Designing a minibinder against a nucleotidyltransferase

The target is a protein annotated as a nucleotidyltransferase, or possibly one domain of it. The site of interest spans two helices and the loop between them, and it presents a mixture of charged, polar and hydrophobic side chains.

Target sequence: MSRDYRLYLEDIQISCRKLLRYAENLDFDLFASDEVFHDAVVYNLVVLGEAAKQVPPHIRKRYPEVQWRKIAGLRDISVHRYFSLDEEIIWDILQNEVRPLLDKLDQIMDEEEND

The binder is a helical miniprotein of 77 residues that faces this site mainly with its first and fourth helices.

Starting binder sequence: MTDEELSKKLQKIAFDGMKAGEDVDDVLNRIAGQMSPKARKRFIELMEEAKKEASDEESLMWLMILTIIEVFGEADQ

In silico complex, binder last:
């Protein structure tokens, strides 16, 4: 049906690229002490989660190598007034999870473009 | 200890367990044992669902961290 779901996939890609750019010259101490970087990272993780929630189920089933529920769960960190991810955990996501996700999304977008 | 502080403590237990290669059920039980009976029941329900979806133990540990946040957030509402 709709090519609209590609916009959500693109949103995930864009947020991943922003997160990688932010992480390029960060260390944990700077991330933990600088509210601007912290808020920018958290915001983009939430955008990732929201976009993943909007990807239609049939697309999520087509690409099971993406951990859609894990990614969509990131949106929920902003829904609860006082409960957020621990700083070391956010840092681990930034260091270890974003690049692999972007690589998978790039491959998916190439496949969808050729259809 | 506030509920926010407890939530972050439990998240660290799951995170440290993941890094140490601890058994998922051992970590899950240690976390659940620190929750109120209502939160524990909800946490176990959500974790049983997460076990059906996770492709490996690391993914399940990540879902456990997010589930802790969900359980405490639901109780606050």
């Amino acid at each position: 049906m709709s090519r609209d779901y590609r916009l959500y996939l693109e949103d995930i890609q864009i947020s991943c690229r922003k997160l990688l750019r932010y992480a390029e010259n960060l260390d944990f101490d700077l991330f933990a002490s600088d509210e601007v970087f912290h808020d920018a990272v958290v915001y983009n993780l939430v955008v990732l989660g929201e976009a993943a929630k909007q990807v239609p189920p049939h697309i999520r089933k087509r690409y099971p190598e993406v951990q859609w529920r894990k990614i969509a769960g990131l949106r929920d960190i902003s829904v609860h007034r006082y409960f957020s991810l621990d700083e070391e955990i956010i840092w681990d996501i930034l260091q270890n999870e974003v690049r692999p996700l972007l690589d998978k999304l790039d491959q998916i977008m190439d496949e969808e473009e050729n259809d | 200890m506030t509920d926010e502080e407890l939530s972050k403590k439990l998240q660290k237990i799951a995170f440290d367990g993941m890094k140490a290669g601890e058994d998922v059920d051992d970590v899950l039980n240690r976390i659940a044992g620190q929750m109120s009976p209502k939160a524990r029941k909800r946490f176990i329900e959500l974790m049983e669902e997460a076990k059906k979806e996770a492709s490996d133990e690391e993914s399940l540990m990540w879902l456990m961290i997010l589930t802790i946040i969900e359980v405490f957030g639901e109780a606050d509402q």

All structures and outcomes here are computed predictions, plausible but not checked by measurement. Each variant is made from the best design so far, called the parent, and is compared with it.

We begin with L63D, in helix 4 of the binder, where Leu63 only grazes the target's Arg69. Predicted affinity for the target worsens. The variant cannot be placed on the target with confidence, so no contacts explain the loss. A nearby opposite charge is evidently not enough to favor aspartate in this parent.

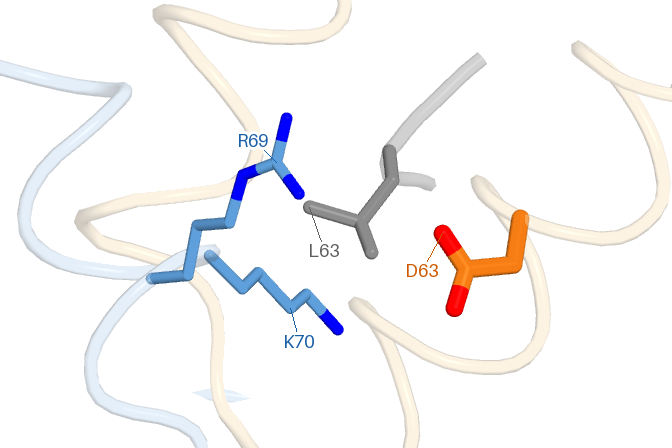
L63D is overlaid on the parent's pose, with the old side chain gray, the new one orange, and target residues Arg69 and Lys70 blue. Throughout, dashed lines are the polar contacts of just the one model drawn; a bond that most other predictions lack is treated as absent in the text.

In K12N+A50Y+G73S, the binder's Lys12 starts out against target Asp86 and in a salt bridge with Glu88. Binder Ala50 has no steady partner, and binder Gly73 brushes target His80 and Phe83. The modelled hold on the target becomes looser. No reliable pose emerges. Losing a positive charge beside acidic residues is a plausible cause, but the three substitutions cannot be separated.

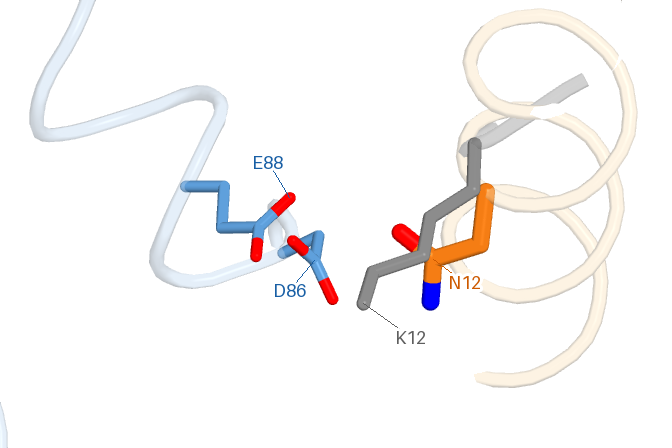
K12N is overlaid on the parent's pose beside target Asp86 and Glu88.

L66N replaces a helix 4 leucine that rests on the target's Gly73. This substitution should make binding weaker, and it leaves the bound arrangement uncertain. Glycine has no side chain, so it leaves room on a helix for a nonpolar partner, a role that the polar asparagine probably fills poorly.

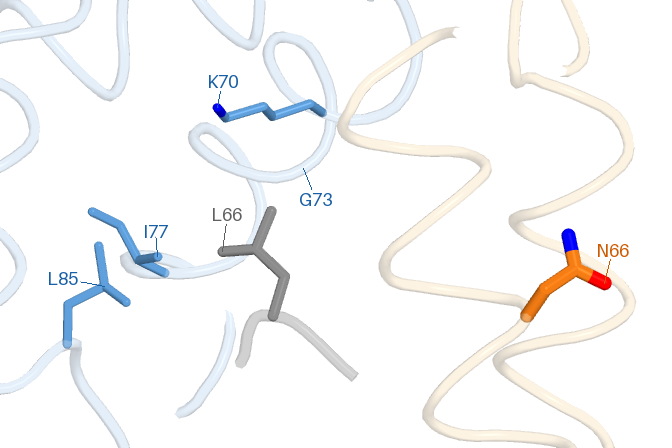
L66N is overlaid on the parent's pose among target Lys70, Gly73, Ile77 and Leu85.

S59E changes a helix 4 serine that hydrogen bonds to target Gln67. Predicted binding rises sharply, and this variant becomes the parent. Glu59 lies against the target's Arg69 and forms a salt bridge with it. Glutamate likely helps by supplying both the reach and the negative charge that serine lacks.

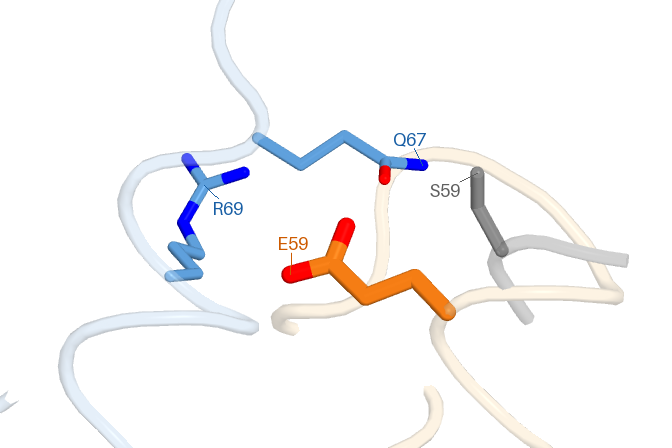
S59E is shown with target Gln67 and Arg69.

K8M alters a helix 1 lysine that lies against target Asp86 and pairs with Glu87. Computed affinity stands about level with that of the parent, which is retained. Met8 only skims target Ser84 and Asp86, while binder Glu59 gains hydrogen bonds to the backbone of target Arg69 and Lys70. These may offset the lost salt bridge, or that bridge may contribute little.

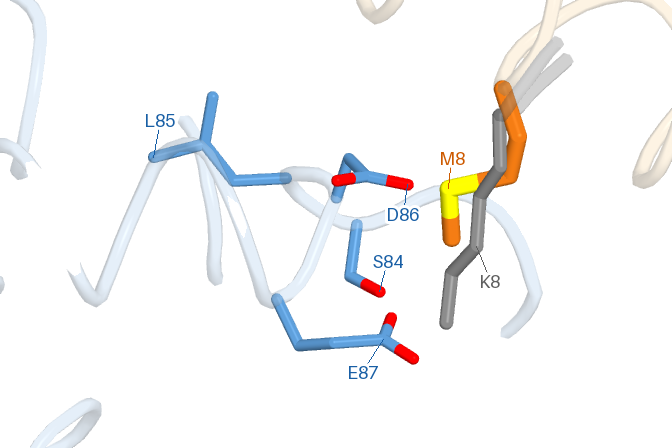
K8M is shown with target Ser84, Leu85, Asp86 and Glu87.

D16Y replaces a helix 1 aspartate that makes no consistent contact with the target. Predicted affinity improves, and the substitution is carried forward. Tyr16 hydrogen bonds to target Glu88, although binder Lys19 loses its salt bridge with target Asp92 and binder Ile69 loses contact with target Ser84. The gain may reflect both the new bond and the removal of a negative charge near an acidic surface.

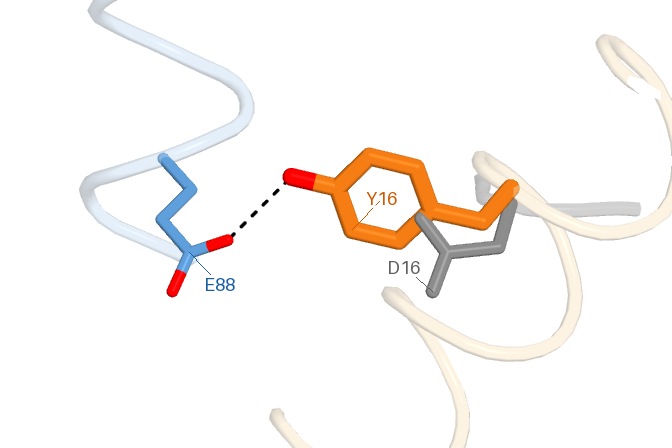
D16Y is shown with target Glu88.

D3G removes a side chain, early in helix 1, that leans on the target's Phe83. The binder's hold is expected to loosen. Gly3 hardly reaches the ring, and because glycine is a poor helix former, it may also let this end of the helix fray.

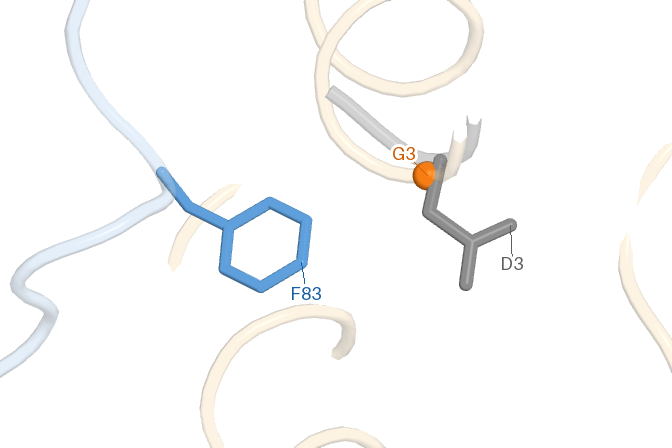
D3G is shown with target Phe83.

E59K reverses the charge of the binder glutamate that lies against target Arg69 and pairs with it. Binding should be weaker. Lys59 finds no lasting partner, and a new contact between binder Glu4 and target Phe83 does not compensate. Lysine has ample length, so the result suggests that charge matters at this position.

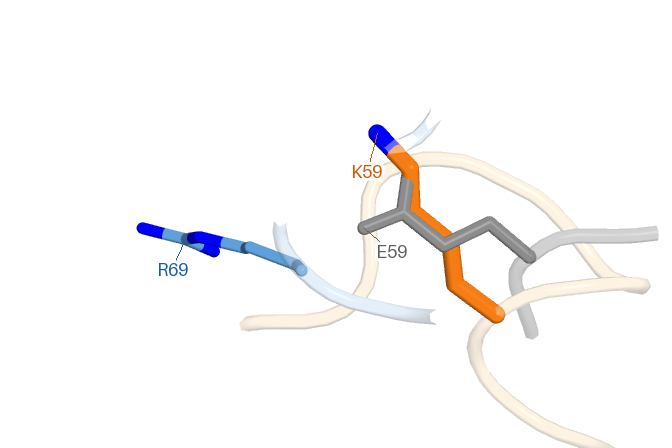
E59K is shown with target Arg69.

W62E changes the helix 4 tryptophan that sits against target Lys70, Ile89 and Ile93. Predicted binding drops steeply. Glu62 still touches the lysine but loses the isoleucines. The broad indole ring probably covers a hydrophobic patch that a smaller, charged side chain cannot.

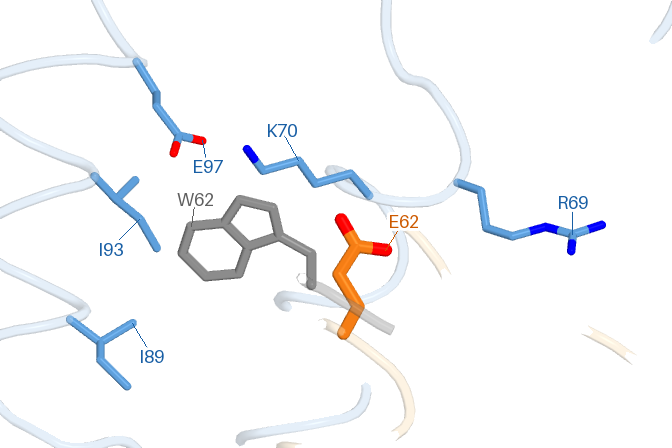
W62E is shown with target Arg69, Lys70, Ile89, Ile93 and Glu97.

E58Q+L66G+E70Y alters three positions in helix 4. In the parent, Glu58 pairs with target Lys70 but lies near the like-charged Glu97, Leu66 rests on target Gly73, and Glu70 hydrogen bonds to target His80. Computed affinity stands below that of the parent. Gln58 merely brushes target Gln67, Lys70 and Glu97, Gly66 grazes target Ile77, and Tyr70 has no steady partner. Elsewhere, binder Glu4 meets target Phe83 and binder Lys19 regains target Asp92. Lost packing at position 66 would fit the L66N result, though any of the three could be responsible.

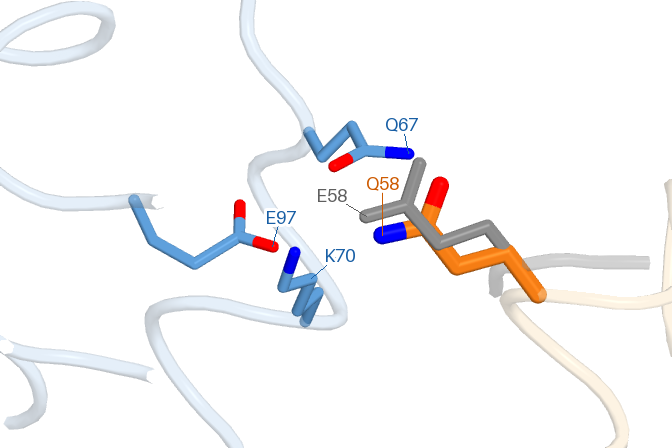
E58Q is shown with target Gln67, Lys70 and Glu97.

I65A shortens a helix 4 isoleucine that presses on target Ile89. Predicted affinity worsens. Ala65 makes only a faint contact with target Leu85, although binder Lys19 and Ile69 recover their contacts with target Asp92 and Ser84, respectively. A methyl group seems too small to sustain the hydrophobic packing here.

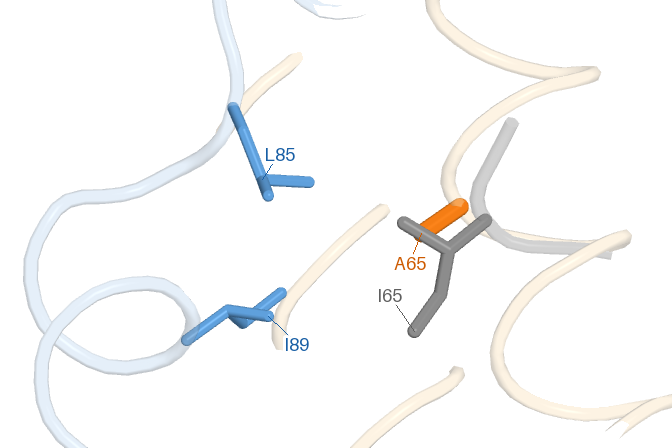
I65A is shown with target Leu85 and Ile89.

D56T falls in a binder loop, where Asp56 has no regular contact with the target. The modelled hold is neither tighter nor looser, and the parent stays. Thr56 is likewise unengaged, which probably explains the tolerance. Binder Trp62 gains a hydrogen bond to the backbone of target Lys70 and a contact with Leu74, without evident benefit.

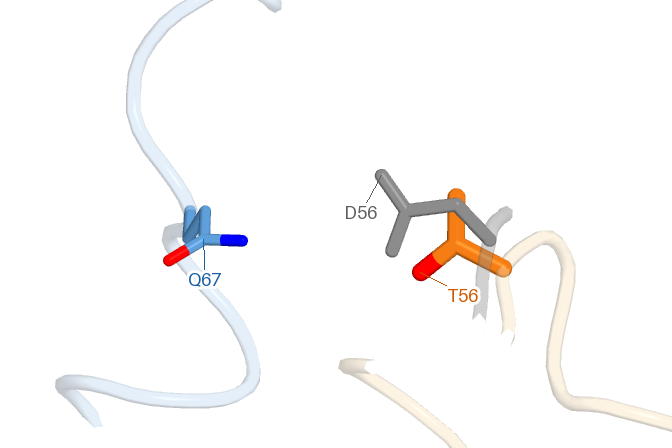
D56T is shown with target Gln67.

Q11L replaces a helix 1 glutamine that hydrogen bonds to the backbone of target Ser84 and Asp86 and nestles against Leu85 and Asp86. This substitution should make binding much weaker. No dependable pose is obtained. Leucine is similar in size, but its side chain cannot form hydrogen bonds, so the likely loss is the amide that holds the binder in register with the target loop.

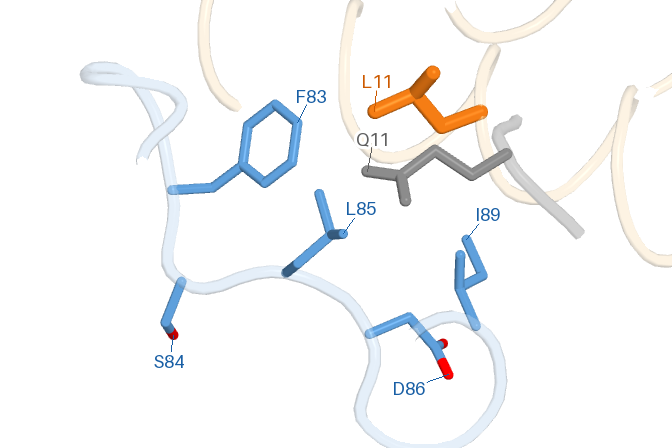
Q11L is shown with target Phe83, Ser84, Leu85, Asp86 and Ile89.

I65V returns to the binder isoleucine that contacts target Ile89. Predicted binding holds steady, and the parent is kept. Val65 preserves the contact. Taken with I65A, this suggests that the position can spare one carbon as long as a branched nonpolar side chain still reaches the target.

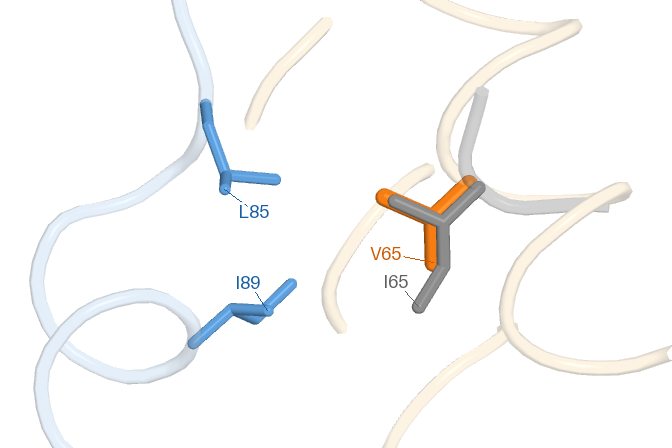
I65V is shown with target Leu85 and Ile89.

L63D+L66F+E70R lies along helix 4. In this parent Leu63 has no steady partner, Leu66 rests on target Gly73, and Glu70 hydrogen bonds to target His80. Computed affinity stands above that of the parent, and all three substitutions are carried forward. Asp63 forms a salt bridge with target Arg69, Phe66 spreads over target Lys70, Gly73, Leu74 and Ile77, and Arg70 only brushes target His80.

The aromatic ring plausibly fills the space over the target's glycine better than leucine does, but no single substitution can be given the credit. Notice that L63D alone is unfavorable in the starting design. Its effect may depend on its neighbors, or the other changes may outweigh its cost.

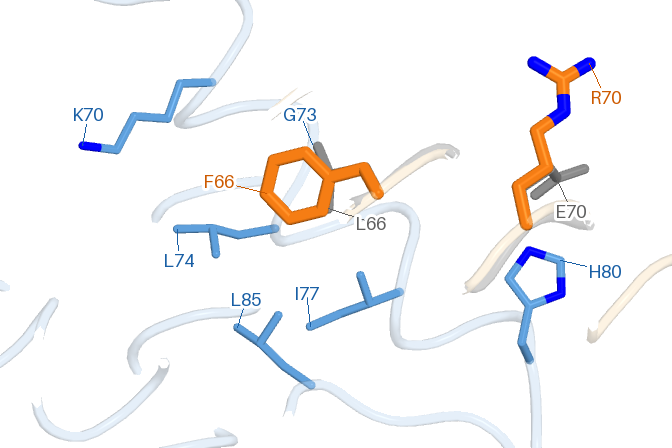
L66F and E70R are shown with target Lys70, Gly73, Leu74, Ile77, His80 and Leu85.

E57T changes a helix 4 glutamate that has no persistent contact with the target. Predicted affinity is maintained, and the parent stays. Thr57 makes no steady contact either, so this position probably lies outside the working interface.

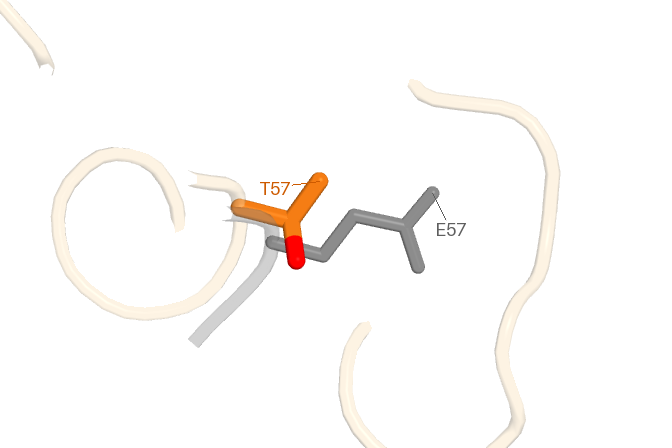
E57T is shown with no target residue near enough to draw.

K12E reverses the charge of the helix 1 lysine that lies against target Asp86 and forms salt bridges with Asp86 and Glu88. The modelled hold becomes far looser, and the binder can no longer be placed with confidence. Repulsion probably takes the place of attraction. This agrees with the variant containing K12N, and here the position is tested alone.

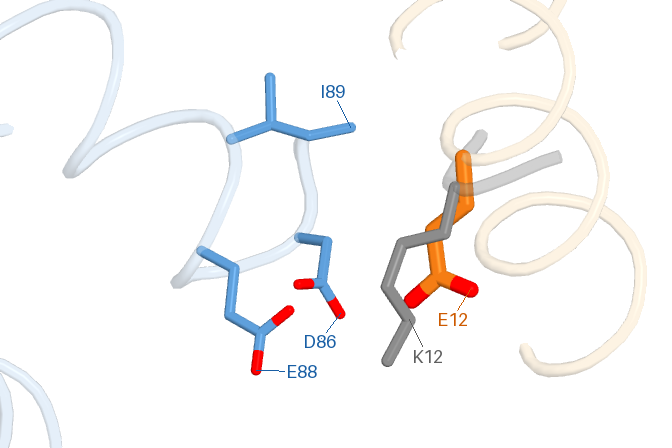
K12E is shown with target Asp86, Glu88 and Ile89.

The best design overall is therefore D16Y+S59E+L63D+L66F+E70R. It is predicted to bind far better than the starting design, and its interface is modelled with confidence.

Final binder sequence: MTDEELSKKLQKIAFYGMKAGEDVDDVLNRIAGQMSPKARKRFIELMEEAKKEASDEEELMWDMIFTIIRVFGEADQ

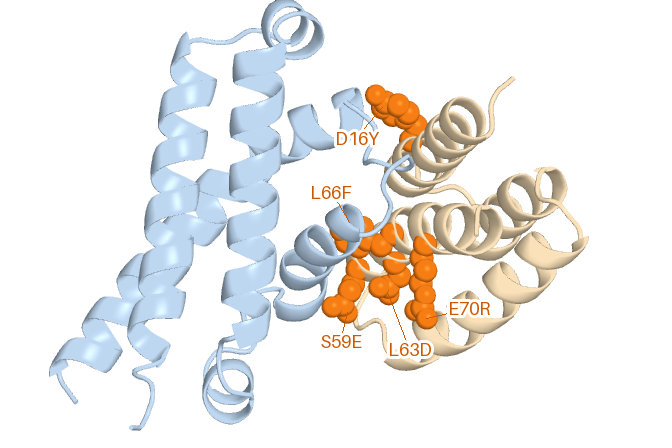
The final complex is shown with the target pale blue, the binder pale orange, and the side chains that differ from the start as orange spheres.

On helix 1 of the binder, the predictions favor side chains that complement the target's loop and the acidic stretch around its end. Glutamine at position 11 bonds to the backbone of target Ser84 and Asp86, lysine at 12 pairs with target Asp86 and Glu88, and tyrosine at 16 adds a hydrogen bond to that same glutamate. Position 3 does better with a side chain that reaches target Phe83.

On helix 4, they favor a hydrophobic center with negative charge at its edge. Tryptophan at 62 covers target Ile89 and Ile93, isoleucine or valine at 65 meets target Ile89, and glutamate at 59 pairs with target Arg69. Phenylalanine at 66, aspartate at 63 and arginine at 70 are supported only as a set. Binder positions 8, 56 and 57 tolerate the substitutions tried but gain nothing from them.

Above all, the predictions argue against an acid at binder position 12, the loss of hydrogen bonding at 11, and a charged replacement for the ring at 62. They also disfavor a positive charge at 59, glycine at 3, alanine at 65 and a small polar side chain at 66.